# Shaping a nanobody to a DUF3263 protein

How does one binding surface satisfy greasy rings and opposite charges at once? The target, a DUF3263 domain-containing protein from an Acidimicrobiaceae bacterium, presents tryptophans, an acidic loop and an arginine-rich helix close together. Covering nonpolar groups is generally favorable, but covering a charge is costly unless it finds a partner.

Target sequence: MGRLTGHTRCVALSKMEMSLIEFERTWWADDQPKDSAIADQFSLTTAEYYEQLHALIDSDEALEHDPLVVRRLRRMRDRRRRERFGEIADSSGS

Starting nanobody (VHH): DVQLVESGGGLVQAGGSLGLSCAASGTLSEDYAMGWYRQAPGKQREMVATSLSDGTIFYADSAKGRFTISRDNAKNTVYLQMNSLKPEDTAVYYCNYKDLISLESYKSYWGQGTQVTVSS

This is the structural model for those sequences.
């Protein structure tokens, strides 16, 4: 099972995956709203985009490709998760 | 809310140097971009140099080797040192702040702009 999926594509980032990282590196430089830029460039909904992005930034291949962007994206995702989870678990967070 | 206060600018001879500063006040995001854009007459506004809160720095090709962006984190201030100025650097320079954490909408704040004029 893992041979059919993992070995065929696990070593290299796809063209789409590299484009996601490049977009995250530079999206802030334009005056276009991020949601609009995502739809224009990738033809994805915002939800689809972030599902793919969050899976991508957990990979070793993405980290090797652009360590600074991937580490920044991991910090942002992890910080948001901790804040949301901490609010839900109020009694344990005191 | 973020407010930006720019200073610097003016008239300088080609080959000269000029410094700009921009102080941000208000509630700043944990991950933000802050830097300088410029707009010359008849041209689109373009990024010149940007510093991210994590220490990453970007320069436009036209600025590399001549301009230096730096930050004072205690004052939430960015500085642009412009050396070896050319007449084509003549433009209105705008300080910009972008919140990089927001998932809902693009939030960008602009200074009022300061004129830089480079005479030949």

Nothing here is measured in a lab: the structures are computed, and so is the verdict on each substitution. Residues are numbered sequentially along each chain, not by an antibody scheme.

In the starting model, the binder's Ala33, Thr50, Leu52, Phe58, Lys98 and Leu100 surround target Trp28. Framework residues Tyr37, Arg45 and Trp110 meet target Ala29 and Asp31, while CDR3 reaches target Tyr50 and Arg80. Each design modifies the best design so far, initially this one.

## 1. L103R

Predicted affinity for the L103R variant stays about the same. In CDR3, Leu103 rests against target Tyr50 and Arg80. Arginine keeps the tyrosine contact but brings its positive charge near Arg80. The position seems tolerant, and the starting design stays.

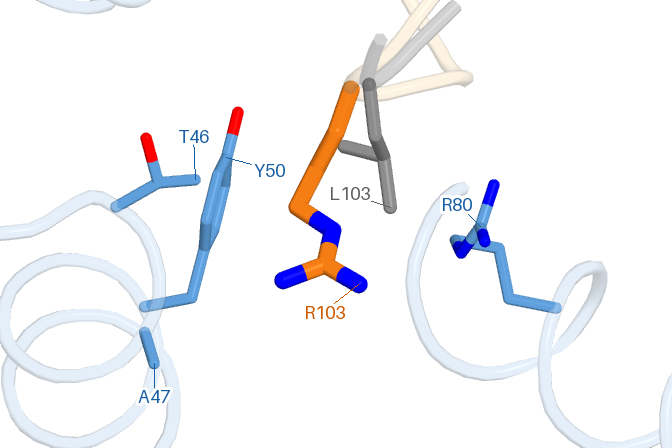
L103R near target Tyr50 and Arg80, with the old side chain gray, the new one orange and target residues blue. Dashes in these pictures mark polar contacts in a single prediction; some don't hold up in repeat predictions, and the text doesn't count them.

## 2. K98F

Once K98F is introduced, the nanobody is predicted to become a weaker binder. Lys98, in CDR3, lies along target Trp28 and hydrogen-bonds to its backbone. A phenyl ring cannot donate such a bond, but the variant has no reliable modelled placement, so that explanation is tentative. Lys98 stays.

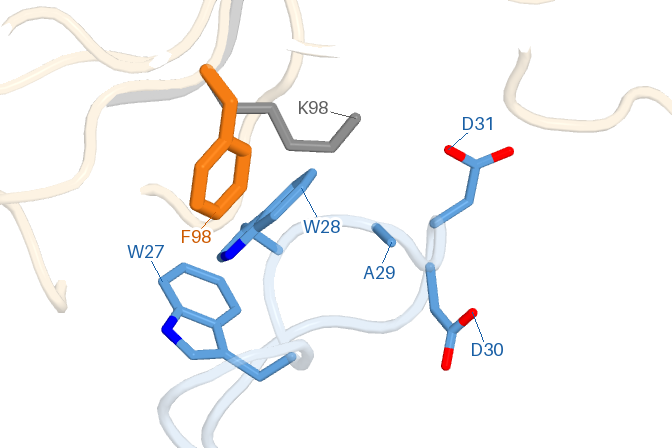
K98F, laid onto the earlier design's pose, near target Trp27, Trp28 and Asp30.

## 3. F58Y

The modelled interaction made by the F58Y variant keeps roughly the strength of the best design so far. Either ring at this CDR2 position contacts target Arg25 and Trp28, and the added hydroxyl finds no evident partner. Phe58 is retained.

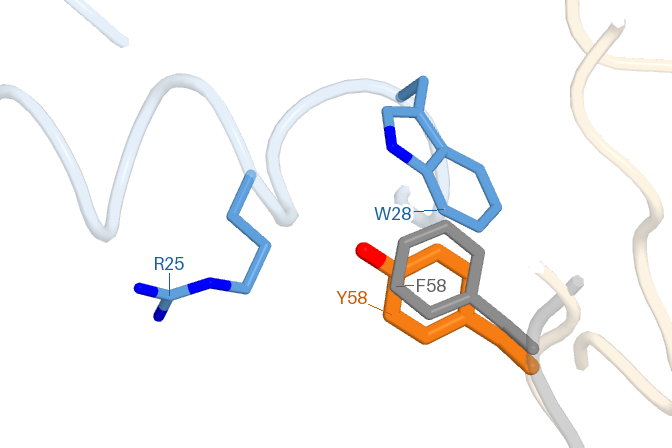
F58Y beside target Arg25 and Trp28.

## 4. D99G, L103G and Y106S

Set against the best design so far, D99G with L103G and Y106S is predicted to be about equivalent. In CDR3, position 99 only grazes target Trp27 either way. Gly103 gives up the packing against target Tyr50 and Arg80, while Ser106 keeps target Trp27 but loses Pro33. New contacts, from binder Asp31 to target Met76 and from Lys98 to the target's Asp30 backbone, may compensate. The set is not adopted.

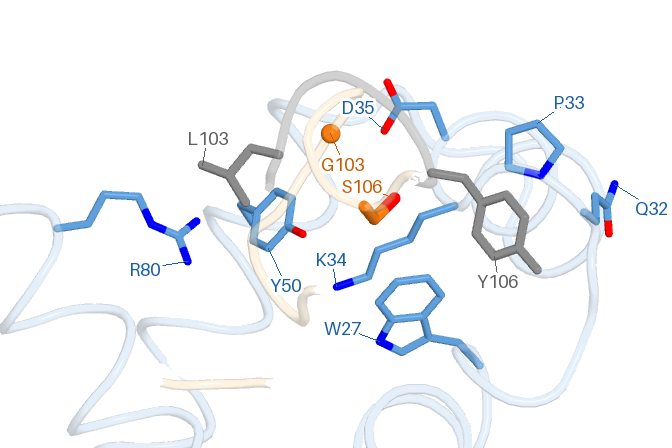
L103G and Y106S among target Trp27, Pro33, Tyr50 and Arg80.

## 5. T56Y

All told, the T56Y variant is expected to bind the target about as before. Thr56, in CDR2, hardly reaches target Leu68, whereas tyrosine covers Arg25, Asp66, Leu68 and Val69 and hydrogen-bonds to Asp66. Binder Asp54 also gains a salt bridge to target Arg72, but Lys98 loses its bond to the Trp28 backbone. Gains and losses may cancel, and Thr56 stays.

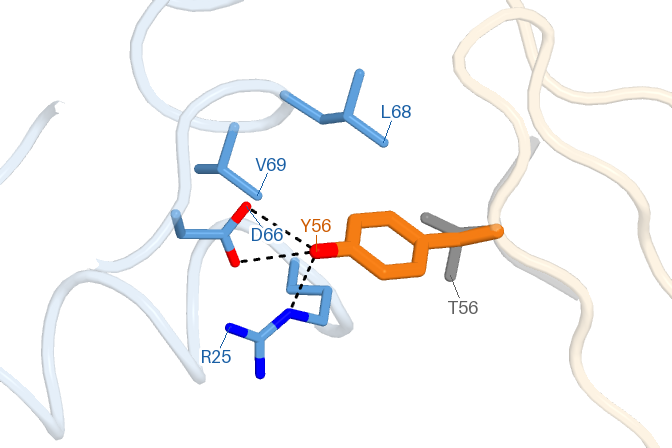
T56Y near target Arg25, Asp66, Leu68 and Val69, with the old binder laid onto the new pose.

## 6. L52A

The L52A variant is predicted to gain affinity for the target. Alanine at this CDR2 position still touches target Trp28, and its neighbors make new contacts: Thr50 with target Ala29, Thr56 with Trp28, and Phe58 with Thr26. The bulkier leucine may have been holding the surfaces apart. L52A is carried forward.

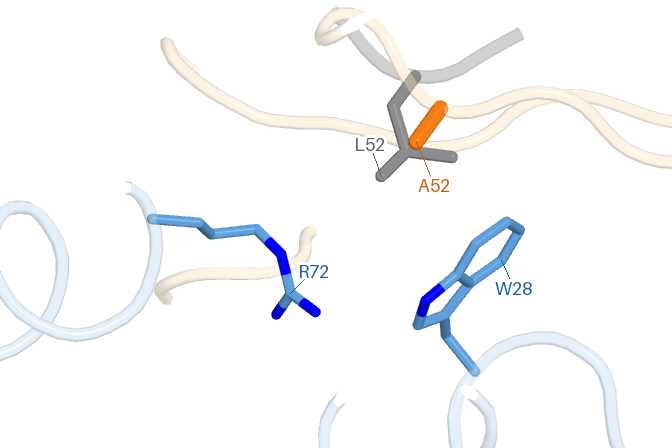
L52A with target Trp28 and Arg72.

## 7. D54Y

Predicted affinity for the D54Y variant goes down. Asp54, in CDR2, sits just at the edge of target Leu68 and Arg72. Tyrosine leans on Arg72, but binder Leu100 loses its own contact with that arginine, and binder Asp31 loses a salt bridge to target Arg75. The ring appears to displace more useful interactions, so Asp54 stays.

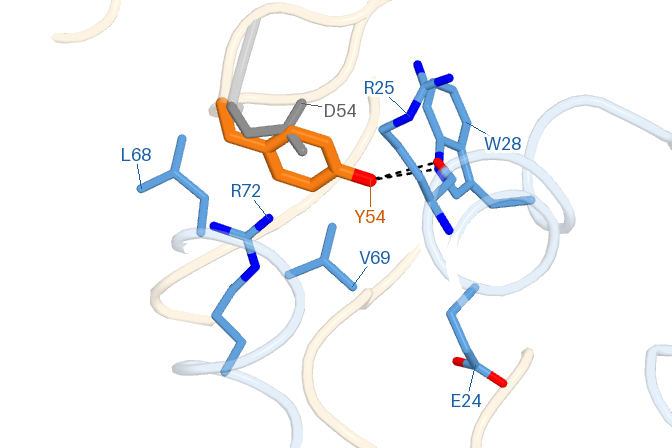
D54Y near target Leu68 and Arg72, with the old binder laid onto the new pose.

## 8. A33L, L100G and I101L

Once A33L, L100G and I101L are introduced, the nanobody becomes a weaker binder in the model. Leu33, in CDR1, still meets target Trp28. In CDR3, glycine removes Leu100's contacts with target Trp28 and Arg72, and Leu101 only skims Arg79 and Arg80, where isoleucine lay against Met76 and Arg79. The binder shifts, and its Tyr37 loses a hydrogen bond to the target's Ala29 backbone. No single substitution can be blamed, and the set is dropped.

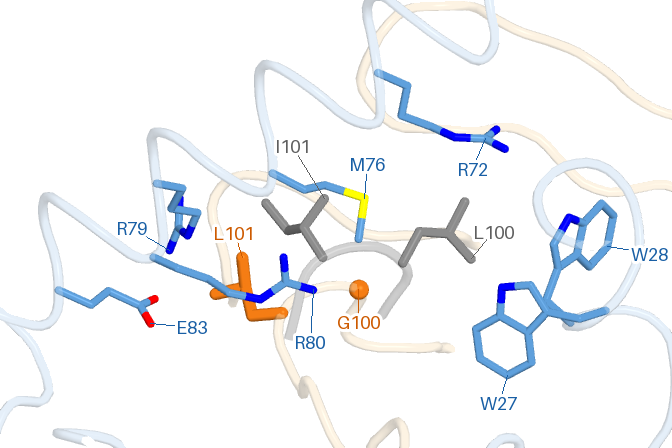
I101L and L100G among target Trp28, Arg72, Met76 and Arg79.

## 9. I101L

The modelled interaction made by I101L alone gains strength over the best design so far. Leucine keeps the contacts with target Met76 and Arg79, adds Arg75, and hydrogen-bonds to Arg79 through its own backbone. Binder Asp99 now forms a salt bridge with Arg79 too. Moving the side chain's branch outward may let CDR3 settle against this helix, which suggests that the previous setback involved the accompanying substitutions. I101L is carried forward.

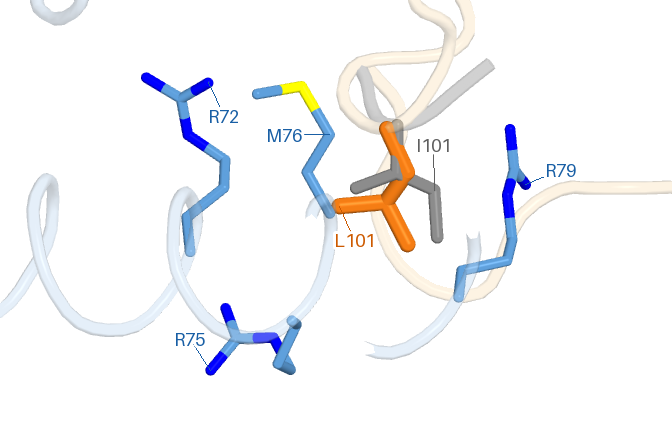
I101L beside target Arg75, Met76 and Arg79.

## 10. F58R

Compared with the best design so far, F58R is predicted to be far weaker. Phe58 covers target Arg25, Thr26, Trp28 and Ala29. Arginine trades this for a hydrogen bond to the Thr26 backbone and a salt bridge with target Asp30, while the binder's Tyr37 and Leu101 lose hydrogen bonds to Trp28 and Arg79, respectively. Since tyrosine was tolerated, an aromatic face seems to matter here. Phe58 stays.

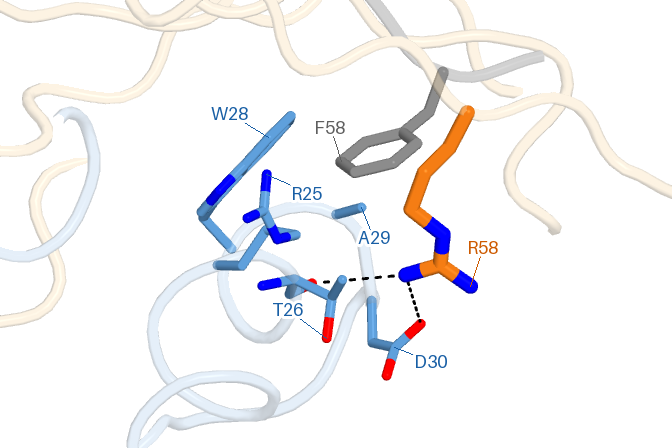
F58R near target Thr26, Trp28 and Asp30.

## 11. L103I, S105P and S108N

All told, the variant with L103I, S105P and S108N in CDR3 is predicted to bind more strongly. Ile103 keeps target Tyr50 and Met76 but releases Arg80. Pro105 gives up serine's contact with target Lys34 and its hydrogen bonds to Asp35, and binder Tyr106 takes over, contacting both and bonding to Asp35. Position 108 has no lasting target contact either way. Proline may stiffen the loop helpfully, though the credit cannot be divided. All three are carried forward.

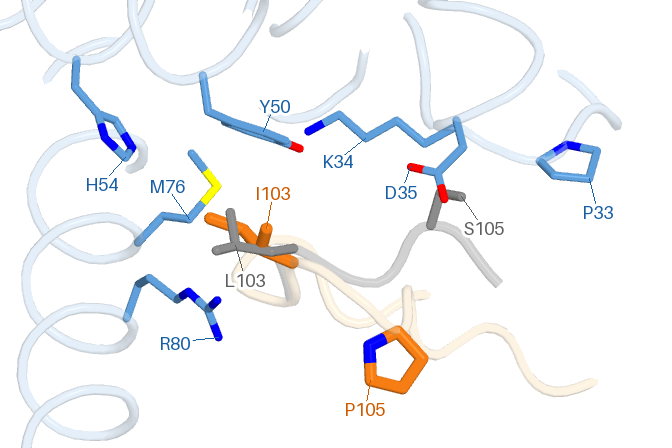
L103I and S105P near target Lys34, Asp35, Tyr50 and Met76.

## 12. D99E, L100Y and Y106F

The variant with D99E, L100Y and Y106F is expected to lose much of its affinity. Beforehand, Asp99 pairs with target Arg79, Leu100 touches Trp28 and Arg72, and Tyr106 hydrogen-bonds to Asp35 and Tyr50. The substitutions lengthen the acid, enlarge the leucine and remove the hydroxyl. With no dependable pose for the variant, the cause remains unresolved. None is kept.

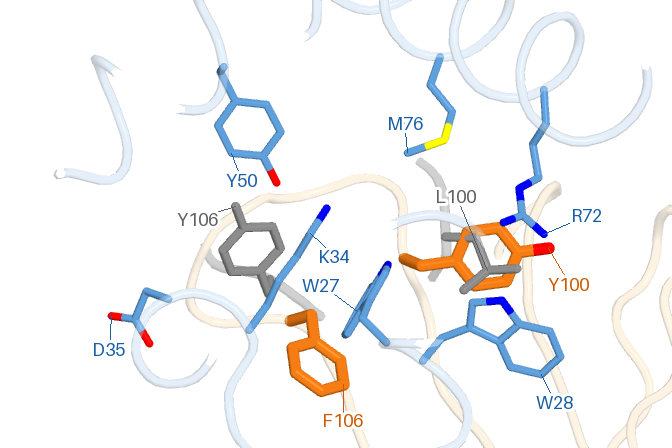
Y106F and L100Y with target Trp28, Asp35, Tyr50 and Arg72.

## 13. D31N, S51R and E104N

Predicted affinity for the variant with D31N, S51R and E104N falls sharply. In CDR1, binder Asp31 lies against target Arg72 and forms a salt bridge with Arg75; neutral asparagine scarcely reaches either. Position 51, in CDR2, stays marginal to target Trp28, and position 104, in CDR3, exchanges a contact with target Thr46 for a hydrogen bond to Asp35. The lost salt bridge is a plausible cause, though not isolated here. The set is dropped.

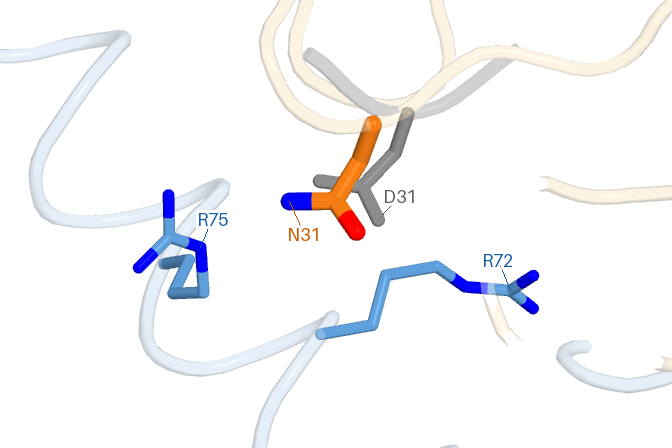
D31N beside target Arg72 and Arg75.

## 14. L100A, L101F and Y106L

Once L100A, L101F and Y106L are introduced, the nanobody is predicted to become a much weaker binder. Ala100 loses target Trp28 and Arg72. Phe101 takes up those contacts but abandons Arg75, Met76 and Arg79. Leu106 moves to target Trp27 and Trp28, without tyrosine's hydrogen bonds. CDR3 stays greasy yet apparently no longer fits the same way, and the set is not adopted.

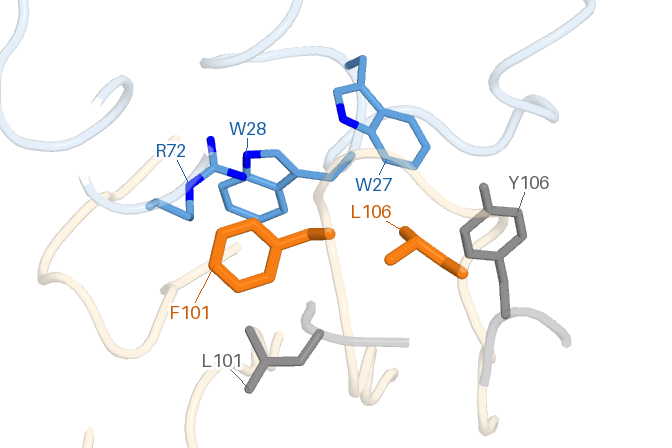
L101F and Y106L near target Trp27, Trp28 and Arg72, with the old binder laid onto the new pose.

## 15. Y106F

The modelled interaction made by the Y106F variant loses strength against the best design so far. Tyr106 contacts target Lys34, Asp35 and Tyr50, hydrogen-bonding to the latter two. Without the hydroxyl, the ring lies against target Trp27 and Pro33 instead. Those bonds probably anchor the present loop arrangement; design 4 tolerated serine before they had formed. Tyr106 stays.

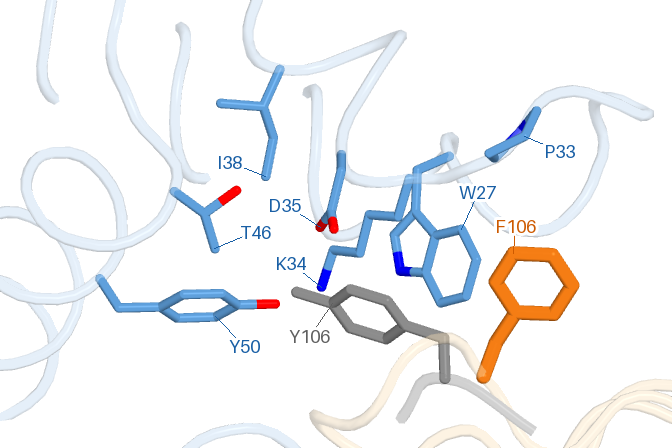
Y106F among target Trp27, Pro33, Asp35 and Tyr50.

## 16. D99N

Measured only in the model, D99N comes out far weaker than the best design so far. Asparagine resembles aspartate in size but lacks its charge, and the salt bridge to target Arg79 disappears. Leu101's backbone bond to Arg79 and Tyr106's bond to target Asp35 go with it. The charge seems to hold CDR3 in place, a role it did not yet have when design 4 tolerated glycine. Asp99 stays.

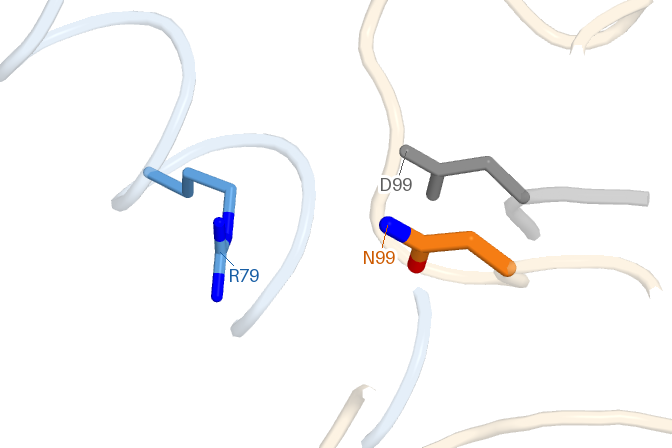
D99N beside target Arg79.

## 17. S51T, K98Y and S102E

All told, the variant with S51T, K98Y and S102E is expected to bind more weakly. Thr51 loses serine's faint touch on target Trp28. Tyr98 keeps contact with target Trp27 and Trp28 but not lysine's backbone hydrogen bond. In CDR3, Glu102 gains a salt bridge to target Arg79 while approaching the like charge of Glu83. Binder Tyr37, Thr50 and Thr56 also lose interactions around target Trp28 and Ala29. As with K98F, a ring at 98 may fit poorly, though it is not alone here. None is kept.

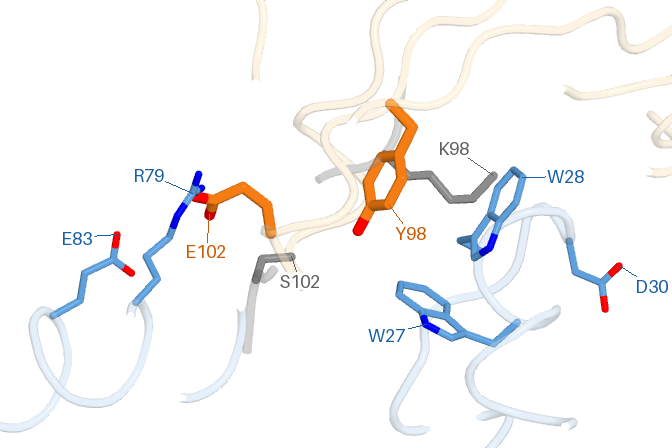
K98Y and S102E with target Trp27, Trp28, Arg79 and Glu83.

## 18. D31Q

The D31Q variant is predicted to lose a great deal of affinity. Glutamine still touches target Arg72 but cannot keep the salt bridge to Arg75, and binder Tyr37, Lys98 and Leu100 lose interactions too. Together with design 13, this suggests that a neutral amide cannot stand in for the acid. Binder Asp31 stays.

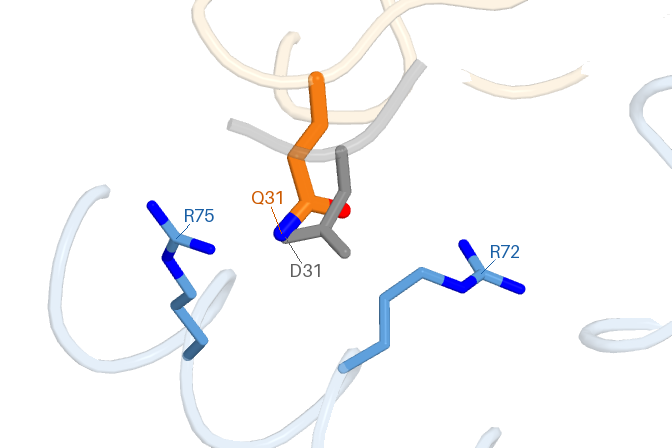
D31Q beside target Arg72 and Arg75.

## 19. D99Y, S102W and Y106I

Predicted affinity for the variant with D99Y, S102W and Y106I drops steeply. Where Ser102 hardly touched the target, tryptophan nestles among target residues including Tyr50, Leu53, Ile57, Leu73 and Met76. However, Tyr99 loses the salt bridge to target Arg79, and Ile106 trades tyrosine's hydrogen bonds for contact with Trp27 and Trp28. The binder shifts: its Glu30 and Asp31 pair with Arg79, while Tyr37 lets go of the Trp28 backbone. The new burial apparently cannot offset the losses, and the set is dropped.

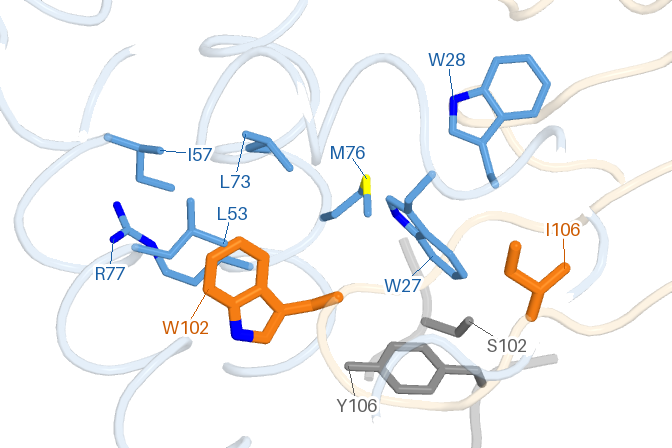
S102W and Y106I with target Trp27, Trp28, Leu53, Ile57, Leu73 and Met76.

## The resulting design

Design 11 is the best overall, carrying L52A, I101L, L103I, S105P and S108N. Its interface is modelled with confidence, and it is predicted to bind far more strongly than the start.

Final sequence: DVQLVESGGGLVQAGGSLGLSCAASGTLSEDYAMGWYRQAPGKQREMVATSASDGTIFYADSAKGRFTISRDNAKNTVYLQMNSLKPEDTAVYYCNYKDLLSIEPYKNYWGQGTQVTVSS

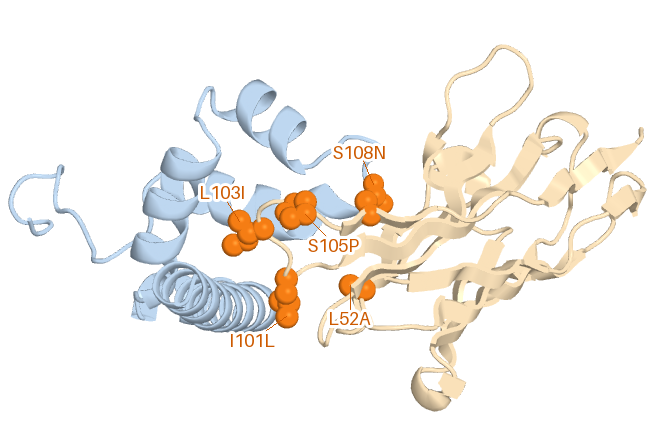
The final complex, with the target pale blue, the binder pale orange and side chains that differ from the start as orange spheres.

## What this target wants from a binder

Around target Trp28, the predictions favor a close fit: small alanine at binder position 52, an aromatic ring at 58, and retention of Lys98 and Leu100. Framework Tyr37 bonds to the target backbone here, and binder Arg45 pairs with target Asp31, though neither was varied.

Along the arginine-rich helix, they favor aspartates at binder positions 31 and 99, facing target Arg75 and Arg79, with Leu101 against Met76. Near target Asp35 and Tyr50, they favor binder Tyr106 with its hydroxyl intact, in a loop carrying Ile103, Pro105 and Asn108, which were assessed only together.

They disfavor neutralizing either aspartate, placing arginine at 58, and putting rings at 54 or 98. Extra contacts are not worth pursuing at the cost of these anchors, and a position that seems dispensable in one design can become important once its loop settles differently.